# Mutating an antibody Fv against arsenate reductase

The target is arsenate reductase (glutaredoxin) from the FCB group.

Target sequence: MIKIYHNSRCGKSRECLAFLEDSGKEFEVIKYLENVPTLNELKSIIEKLNIKPIELVRQKEKIWIENFKNKTMSEDEIIQAMISSPILIERPIIVNGNKAVIARPLENALTIL

Starting Fv (heavy chain HC and light chain LC, each numbered sequentially): VH: EVQLQQSGAELARPGASVKLSCKASGYTFTRYVMQWVKQRPGQGLEWIGAILPGFGITRYIQNFKGKATLTADKSSSTAYMQLSSLASEDSAVYYCARRNSRTVRVRKDYWGQGTSVTVSS VL: DIVMTQSPASLSMAIGEKVTIRCITSTDDDLTVNWYQQKPGEPPKLLISETSTRVPGVPSRFSSSGYGTDFVFTIENMLSEDVADYYCLQNLLLPGTFGGGTKLEIK

Co-folded model of the target and the binder:
Amino acid sequence: MIKIYHNSRCGKSRECLAFLEDSGKEFEVIKYLENVPTLNELKSIIEKLNIKPIELVRQKEKIWIENFKNKTMSEDEIIQAMISSPILIERPIIVNGNKAVIARPLENALTIL
Amino acid sequence: EVQLQQSGAELARPGASVKLSCKASGYTFTRYVMQWVKQRPGQGLEWIGAILPGFGITRYIQNFKGKATLTADKSSSTAYMQLSSLASEDSAVYYCARRNSRTVRVRKDYWGQGTSVTVSS
Amino acid sequence: DIVMTQSPASLSMAIGEKVTIRCITSTDDDLTVNWYQQKPGEPPKLLISETSTRVPGVPSRFSSSGYGTDFVFTIENMLSEDVADYYCLQNLLLPGTFGGGTKLEIK
């Protein structure tokens, strides 16, 4: 089952959702600001993305700058920050089985679909 | 090396159709969006549309809906644009261009050399 | 369709002067903007991608920044070789849109 972690206020997330709708593939929409990933879910996503947790963080967000920038943080602490403040999670994320991408741009999704 | 090779100049009459081609090489054709751009003599650049060749999904600027039709042939790595119901305002140079990926450091932009279309009575 | 409003439409500058070109988007959709240079008879040449990333080989006198809806392209110390047409493009979201262009000339 393909999953898209979606933010409807993000133009790139909307573009990716429209692509999936046009593709004819089955998928599930996860509105991660309303249904926040569990710690284990986010860790699994990061592992599938094959990135360091800091690379998933939207580091220009005010919340990050004011509360977390300039702190020495473990990877688990970074992941917990994203769980506590889900706006920090980069989007959209496409998960297909054991593979995941950040679809910025949309072309990244083509590698796993 | 990435190359986009466009078909040759077209001379057409009003009301006719032409089909332009853009052959891609040096990369995986189905993994990148292909865009088409119009430029009339002495005028600016106009974005026409794009195709995602792996899925055949297209997007058009509103003004080109019904005028341009984008297709792709995966087996030949060739993108096509058909222009229908040609009029004098369709006389222009038409470019194909691969969209730059945000997640890859951009080393160079990739544009075809352009195809001139002349519509005359 | 997203509208890209580029200004000025034309600009005459002396050698050594600073050139400033602006592009305003019709929506704040977390966009990035590319900047192109075009000389007569040539296809456009990408100078700056993703708002601020200079393409390798592009001189450091070219720069750009922006956030939200306002994007600015700058040439420090204009040279005669910089005479060209310049365009902003957003194509992060499809369909893409060019700005109307800026003709840069020597005064």

All structures and binding effects here are computational predictions, with no experimental measurements behind them.

## Step 1: HC V33I + HC R99L

HC Val33, in CDR-H1, packs against target Glu107 and makes a backbone hydrogen bond to it. HC Arg99, in CDR-H3, forms a salt bridge with Glu107 but lies near the like-charged target Lys12.

The mutant is predicted to bind more tightly than the start and becomes the reference, the best design so far. HC Ile33 keeps both contacts, while HC Leu99 makes no stable ones. LC Asp29 and LC Asp30 gain hydrogen bonds to the target. Either better packing or relief of charge repulsion could contribute.

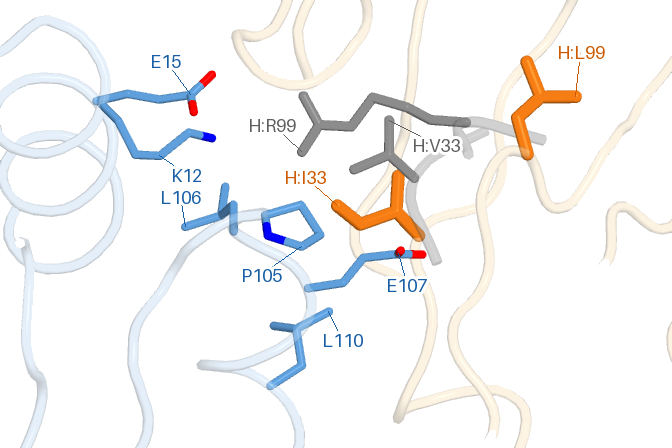
HC V33I + HC R99L near target Lys12 and Glu107, with old side chains gray, new ones orange and target residues blue. Here and below, any dashes link polar atoms that lie close in one sampled model; the discussion ignores those that don't recur across predictions.

## Step 2: HC N100R + HC R102M

In CDR-H3, HC Asn100 has no stable target contact. HC Arg102 hydrogen-bonds to the backbone of target Arg104 and rests against Pro105.

The modelled hold on the target loosens, so the reference stays. HC Arg100 finds no partner, and HC Met102 lies against target Lys12, Pro105 and Leu106. That packing may not repay the hydrogen bonds lost here and at LC Asp29 and LC Asp30.

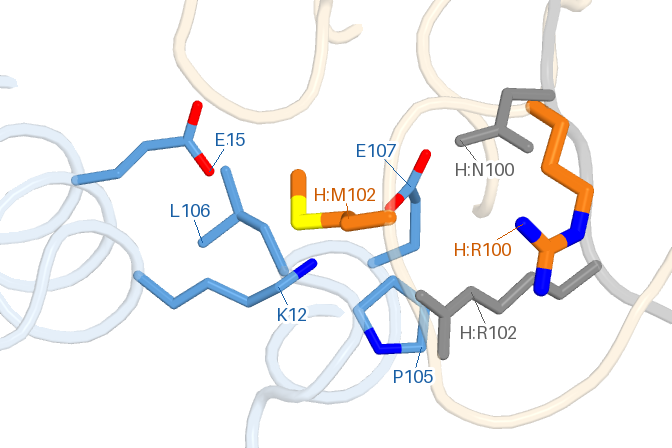
HC N100R + HC R102M near target Lys12, Pro105 and Leu106, with the old binder overlaid on the new pose.

## Step 3: HC V104E + LC L92D

HC Val104, in CDR-H3, makes no lasting target contact. LC Leu92, in CDR-L3, packs against target Lys12 and makes a backbone hydrogen bond to it.

Predicted engagement improves, and both mutations are carried forward. LC Asp92 forms a salt bridge with Lys12, while HC Glu104 stays out of contact. The charge pairing is the likelier cause, although the mutations are not tested separately.

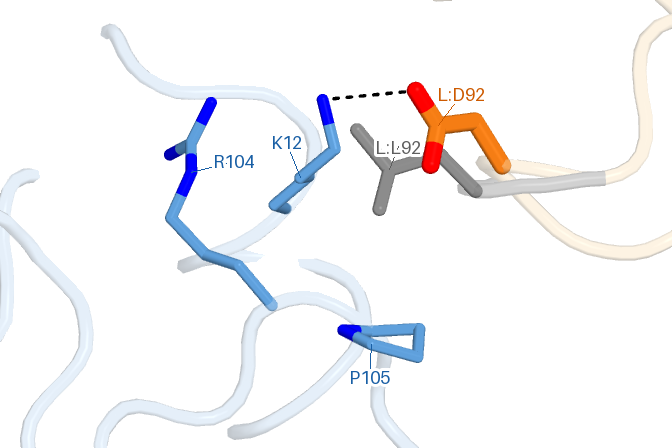
LC L92D beside target Lys12, Arg104 and Pro105.

## Step 4: HC R31D + LC L93Y

HC Arg31, in CDR-H1, leans on target Thr111. LC Leu93, in CDR-L3, nestles against target Gly11, Lys12 and Glu15.

In silico, the pair looks like a downgrade and is dropped. HC Asp31 only grazes target Leu110 and Thr111, LC Tyr93 loses Glu15, and the LC Asp92 salt bridge disappears. The aromatic ring may fit this spot poorly, though either mutation could be responsible.

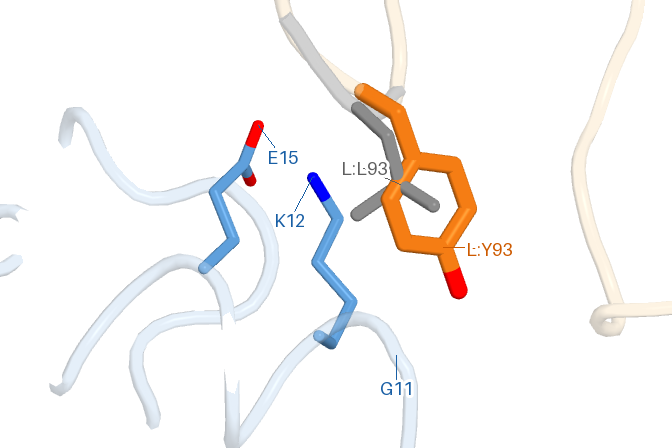
LC L93Y beside target Gly11, Lys12 and Glu15.

## Step 5: LC D30I

LC Asp30, in CDR-L1, forms a salt bridge with target Arg104 and a backbone hydrogen bond to target Lys12.

The computed result is a loss for complex formation, and the aspartate stays. LC Ile30 makes no stable contact. This positively charged patch appears to want an acidic partner, which a hydrocarbon side chain cannot supply.

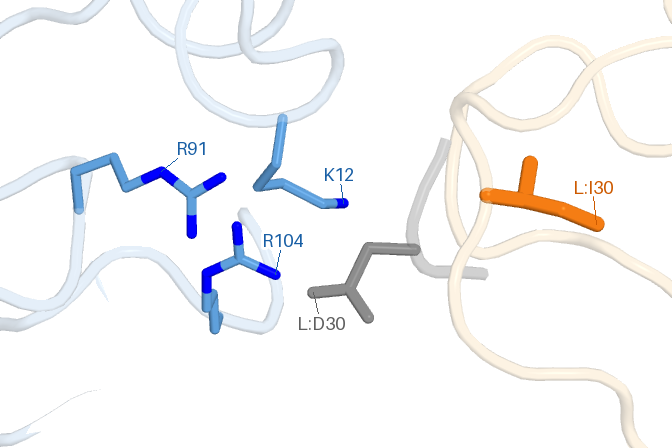
LC D30I near target Lys12, Arg91 and Arg104.

## Step 6: HC L52W + HC I57R

In CDR-H2, HC Leu52 packs against target Phe19, and HC Ile57 against target Phe19, Asp22 and Ser23.

Relative to the reference, this is predicted to be a far poorer binder, and it is set aside. No reliable pose emerges, so contacts cannot explain the result. Added bulk and charge around Phe19 are plausible causes.

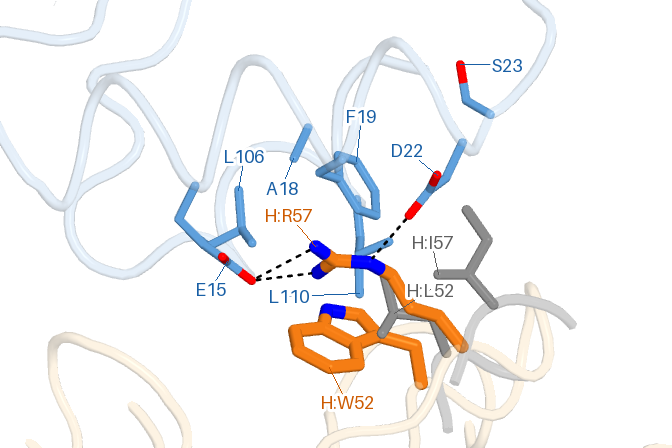
HC L52W + HC I57R near target Phe19, Asp22, Ser23 and Leu110.

## Step 7: HC L52I

HC Leu52 rests on the ring of target Phe19.

The mutant is expected to bind more tightly and becomes the reference. HC Ile52 keeps Phe19 and also reaches target Leu110. Isoleucine matches leucine in size but branches closer to the backbone, which seems to suit this hydrophobic surface between two helices.

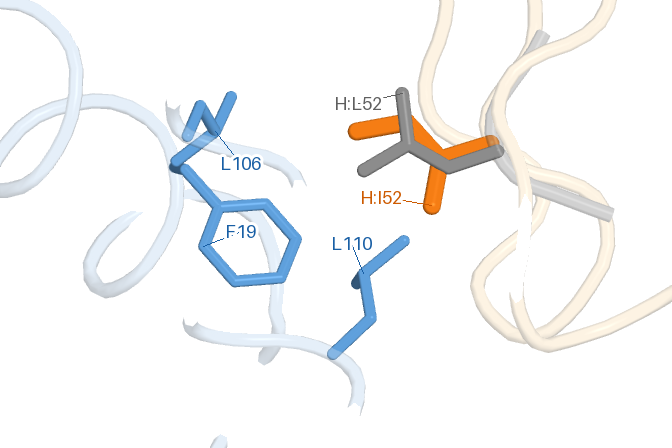
HC L52I beside target Phe19, Leu106 and Leu110.

## Step 8: HC R31S + HC L99R

HC Arg31 now only brushes target Leu110, and HC Leu99 has no stable contact.

The predicted hold is essentially unchanged, so the reference stands. HC Ser31 grazes target Glu107 and Leu110. HC Arg99 restores the salt bridge to Glu107, but HC Ile33 loses its backbone hydrogen bond to that residue, so gains and losses may cancel.

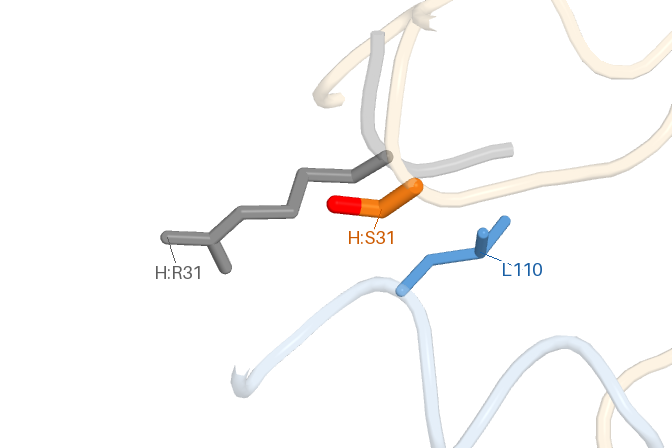
HC R31S near target Leu110.

## Step 9: HC F55L

HC Phe55, in CDR-H2, spans target Phe19, Ser23, Lys25 and Leu110.

Modelled engagement falls, and the phenylalanine is retained. HC Leu55 reaches only Phe19. The smaller side chain probably leaves uncovered a surface that the broad ring fills.

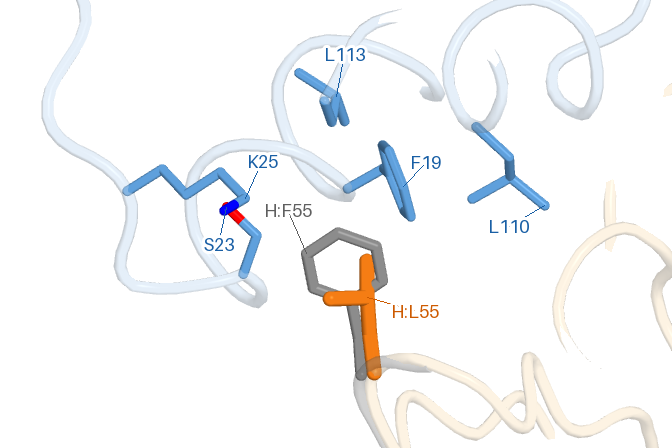
HC F55L among target Phe19, Ser23, Lys25 and Leu110.

## Step 10: LC L93W

LC Leu93 sits against target Gly11, Lys12 and Glu15.

Checked in silico, the mutation looks like a downgrade and is not kept. LC Trp93 lies on target Arg14 and Glu15, giving up Gly11 and Lys12. New salt bridges elsewhere do not compensate, which suggests that leucine's close fit matters more than added size.

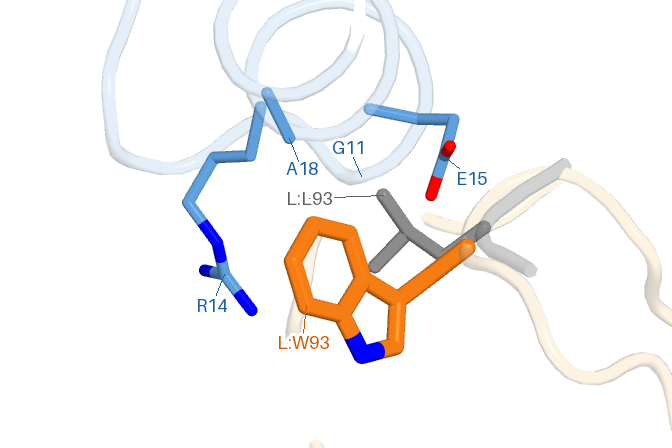
LC L93W near target Gly11, Arg14 and Glu15, with the old binder overlaid on the new pose.

## Step 11: HC R59I + LC L94N

HC Arg59, in CDR-H2, forms a salt bridge with target Asp22. LC Leu94, in CDR-L3, makes a backbone hydrogen bond to target Glu15.

The prediction is a large loss for complex formation, leaving the reference in place. HC Ile59 has no stable contact, while LC Asn94 keeps the backbone bond and adds another hydrogen bond to Glu15. The missing salt bridge is the more obvious suspect, though its effect is not isolated.

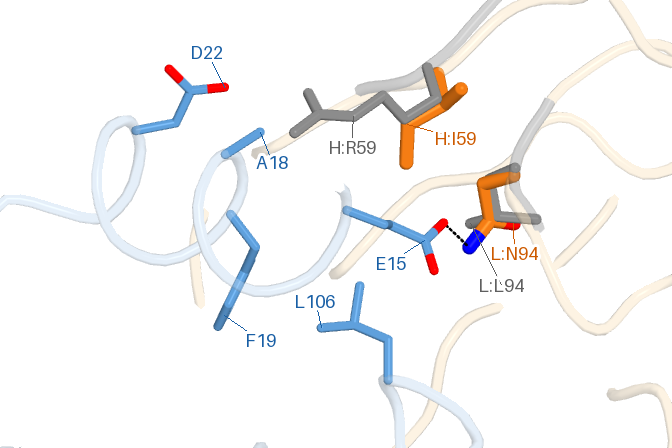
HC R59I + LC L94N near target Glu15, Phe19 and Asp22.

## Step 12: HC F55W + LC L93S

HC Phe55 covers target Phe19, Ser23, Lys25 and Leu110, while LC Leu93 meets target Gly11, Lys12 and Glu15.

The pair makes a far poorer predicted binder than the reference and is discarded. HC Trp55 trades Leu110 for target Leu113, and LC Ser93 merely skims Glu15. Serine is probably too small to replace leucine's packing, and the shifted ring may add to the cost.

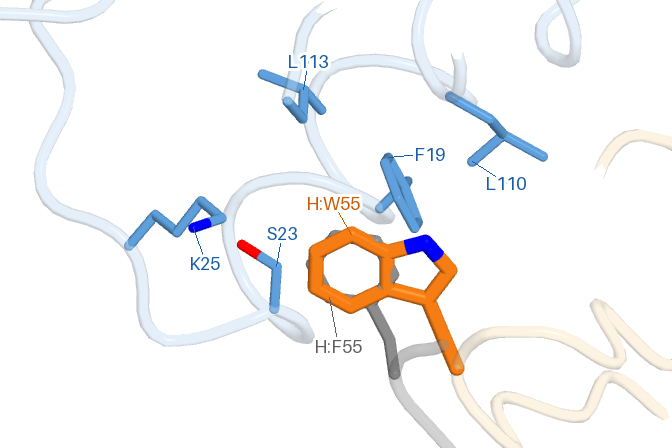
HC F55W among target Phe19, Ser23, Lys25, Leu110 and Leu113.

## Step 13: HC T30S + HC N100Y

HC Thr30, in CDR-H1, lightly touches target Leu110, and HC Asn100 grazes target Glu107.

The mutant is predicted to bind more loosely, and neither mutation is kept. Neither new residue makes a stable contact. The effect may be indirect: HC Arg102 moves near the like-charged target Lys12, and HC Ile33 loses its hydrogen bond to Glu107.

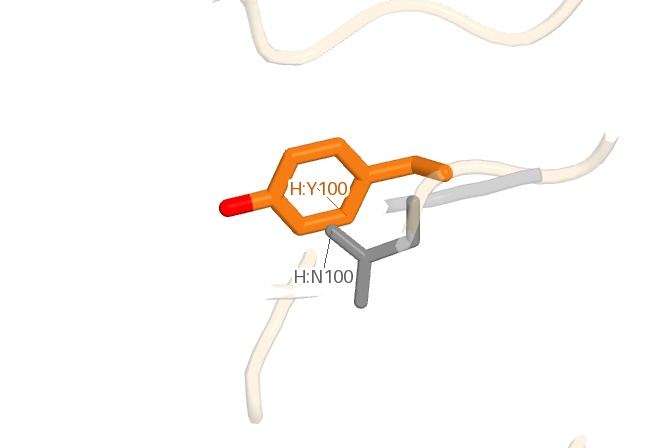
HC N100Y, with no target residue close enough to be drawn.

## Step 14: HC I52V + HC I57N

HC Ile52 contacts target Phe19 and Leu110, and HC Ile57 contacts target Phe19, Asp22 and Ser23.

The computed hold loosens sharply, so both isoleucines stay. HC Val52 keeps the same partners. HC Asn57 loses Ser23 but hydrogen-bonds to the Phe19 backbone. That bond apparently cannot make up for less hydrophobic bulk around Phe19.

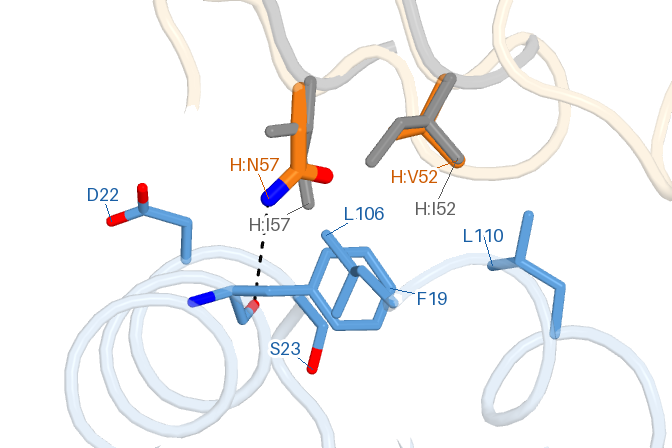
HC I52V + HC I57N near target Phe19, Asp22, Ser23 and Leu110.

## Step 15: HC G54A + HC L99R

Neither HC Gly54, in CDR-H2, nor HC Leu99 has a stable target contact.

Predicted engagement improves, making this the reference. HC Ala54 brushes target Leu110, and HC Arg99 again pairs with target Glu107. LC Asp29 regains its bonds to target Gly11 and Arg14. The same arginine brings no net gain alongside HC R31S in step 8, so alanine may help, perhaps by stiffening its loop, but it is never tested alone.

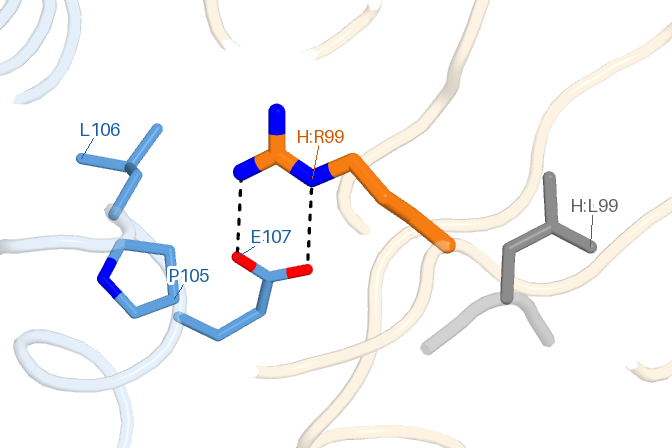
HC L99R near target Pro105, Leu106 and Glu107.

## Step 16: HC T30F + LC L93R

HC Thr30 just reaches target Leu110, and LC Leu93 packs against target Gly11, Lys12 and Glu15.

In silico, this looks like a major downgrade and is dropped. HC Phe30 still only skims Leu110. LC Arg93 leaves leucine's partners and lies against target Arg14, while LC Asp30 loses its salt bridge to target Arg104. Lost packing and repulsion between the arginines probably both contribute.

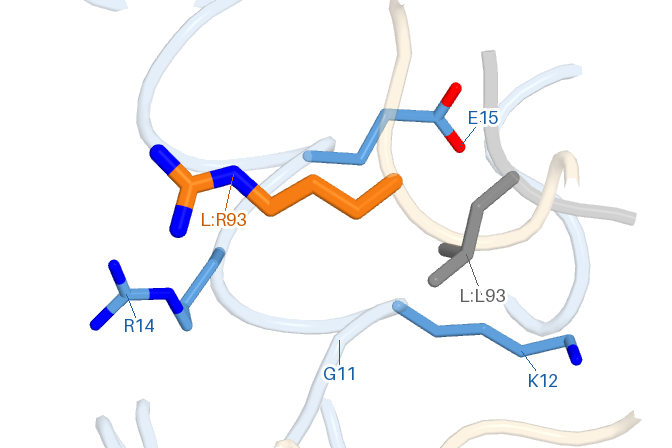
LC L93R near target Gly11, Lys12, Arg14 and Glu15.

## Step 17: HC I57L

HC Ile57 lies against target Phe19, Asp22 and Ser23.

The model predicts a loss for complex formation, and the isoleucine stays. HC Leu57 keeps Phe19 and Asp22 but misses Ser23. As at HC position 52, branching appears to matter even when size is unchanged.

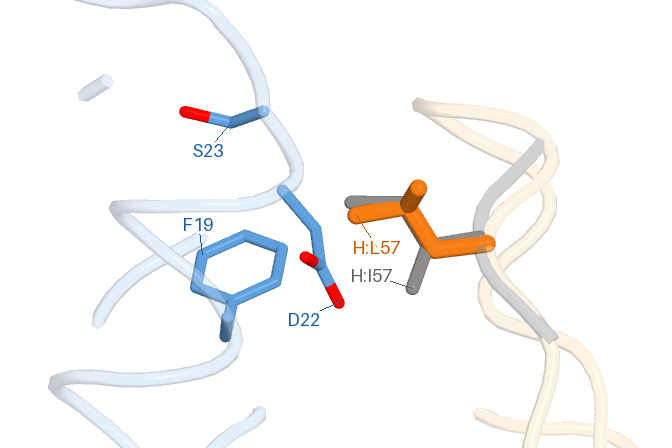
HC I57L beside target Phe19, Asp22 and Ser23.

## What the target wants

The best design comes from step 15 and is predicted to bind far better than the start, with a confidently modelled interface. It carries HC V33I + HC L52I + HC G54A + HC V104E + LC L92D, with HC position 99 back to arginine.

Final sequence: VH: EVQLQQSGAELARPGASVKLSCKASGYTFTRYIMQWVKQRPGQGLEWIGAIIPAFGITRYIQNFKGKATLTADKSSSTAYMQLSSLASEDSAVYYCARRNSRTERVRKDYWGQGTSVTVSS VL: DIVMTQSPASLSMAIGEKVTIRCITSTDDDLTVNWYQQKPGEPPKLLISETSTRVPGVPSRFSSSGYGTDFVFTIENMLSEDVADYYCLQNDLLPGTFGGGTKLEIK

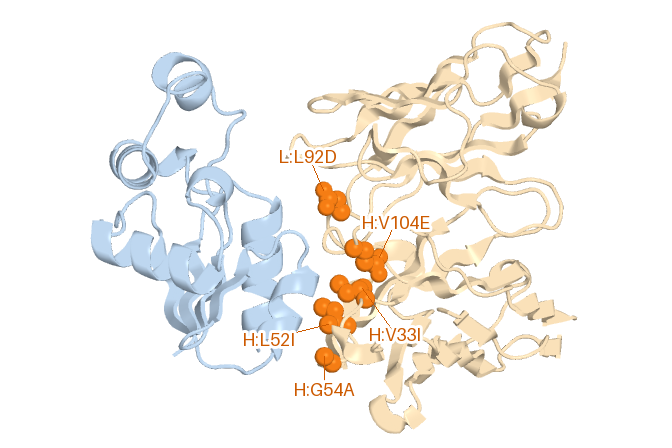
The final complex, with the target pale blue, the binder pale orange and side chains that differ from the start as orange spheres.

The predictions favor closely fitted hydrophobic side chains around target Phe19 and Leu110: isoleucine at HC positions 52 and 57, and phenylalanine at HC position 55. They also favor leucine at LC position 93, against target Gly11, Lys12 and Glu15, since every design replacing it fares worse.

Around this packing, they favor complementary charges. LC Asp29, LC Asp30 and LC Asp92 pair with target Arg14, Arg104 and Lys12, respectively, and HC Arg59 pairs with target Asp22. Target Glu107 meets HC Ile33 and HC Arg99, although the value of that arginine is unresolved.

The predictions argue against stripping the charge from LC Asp30 or, less certainly, HC Arg59, placing a positive charge beside target Arg14, and resizing the well-fitted hydrophobic residues. In these models, a new hydrogen bond or salt bridge seldom makes up for lost packing.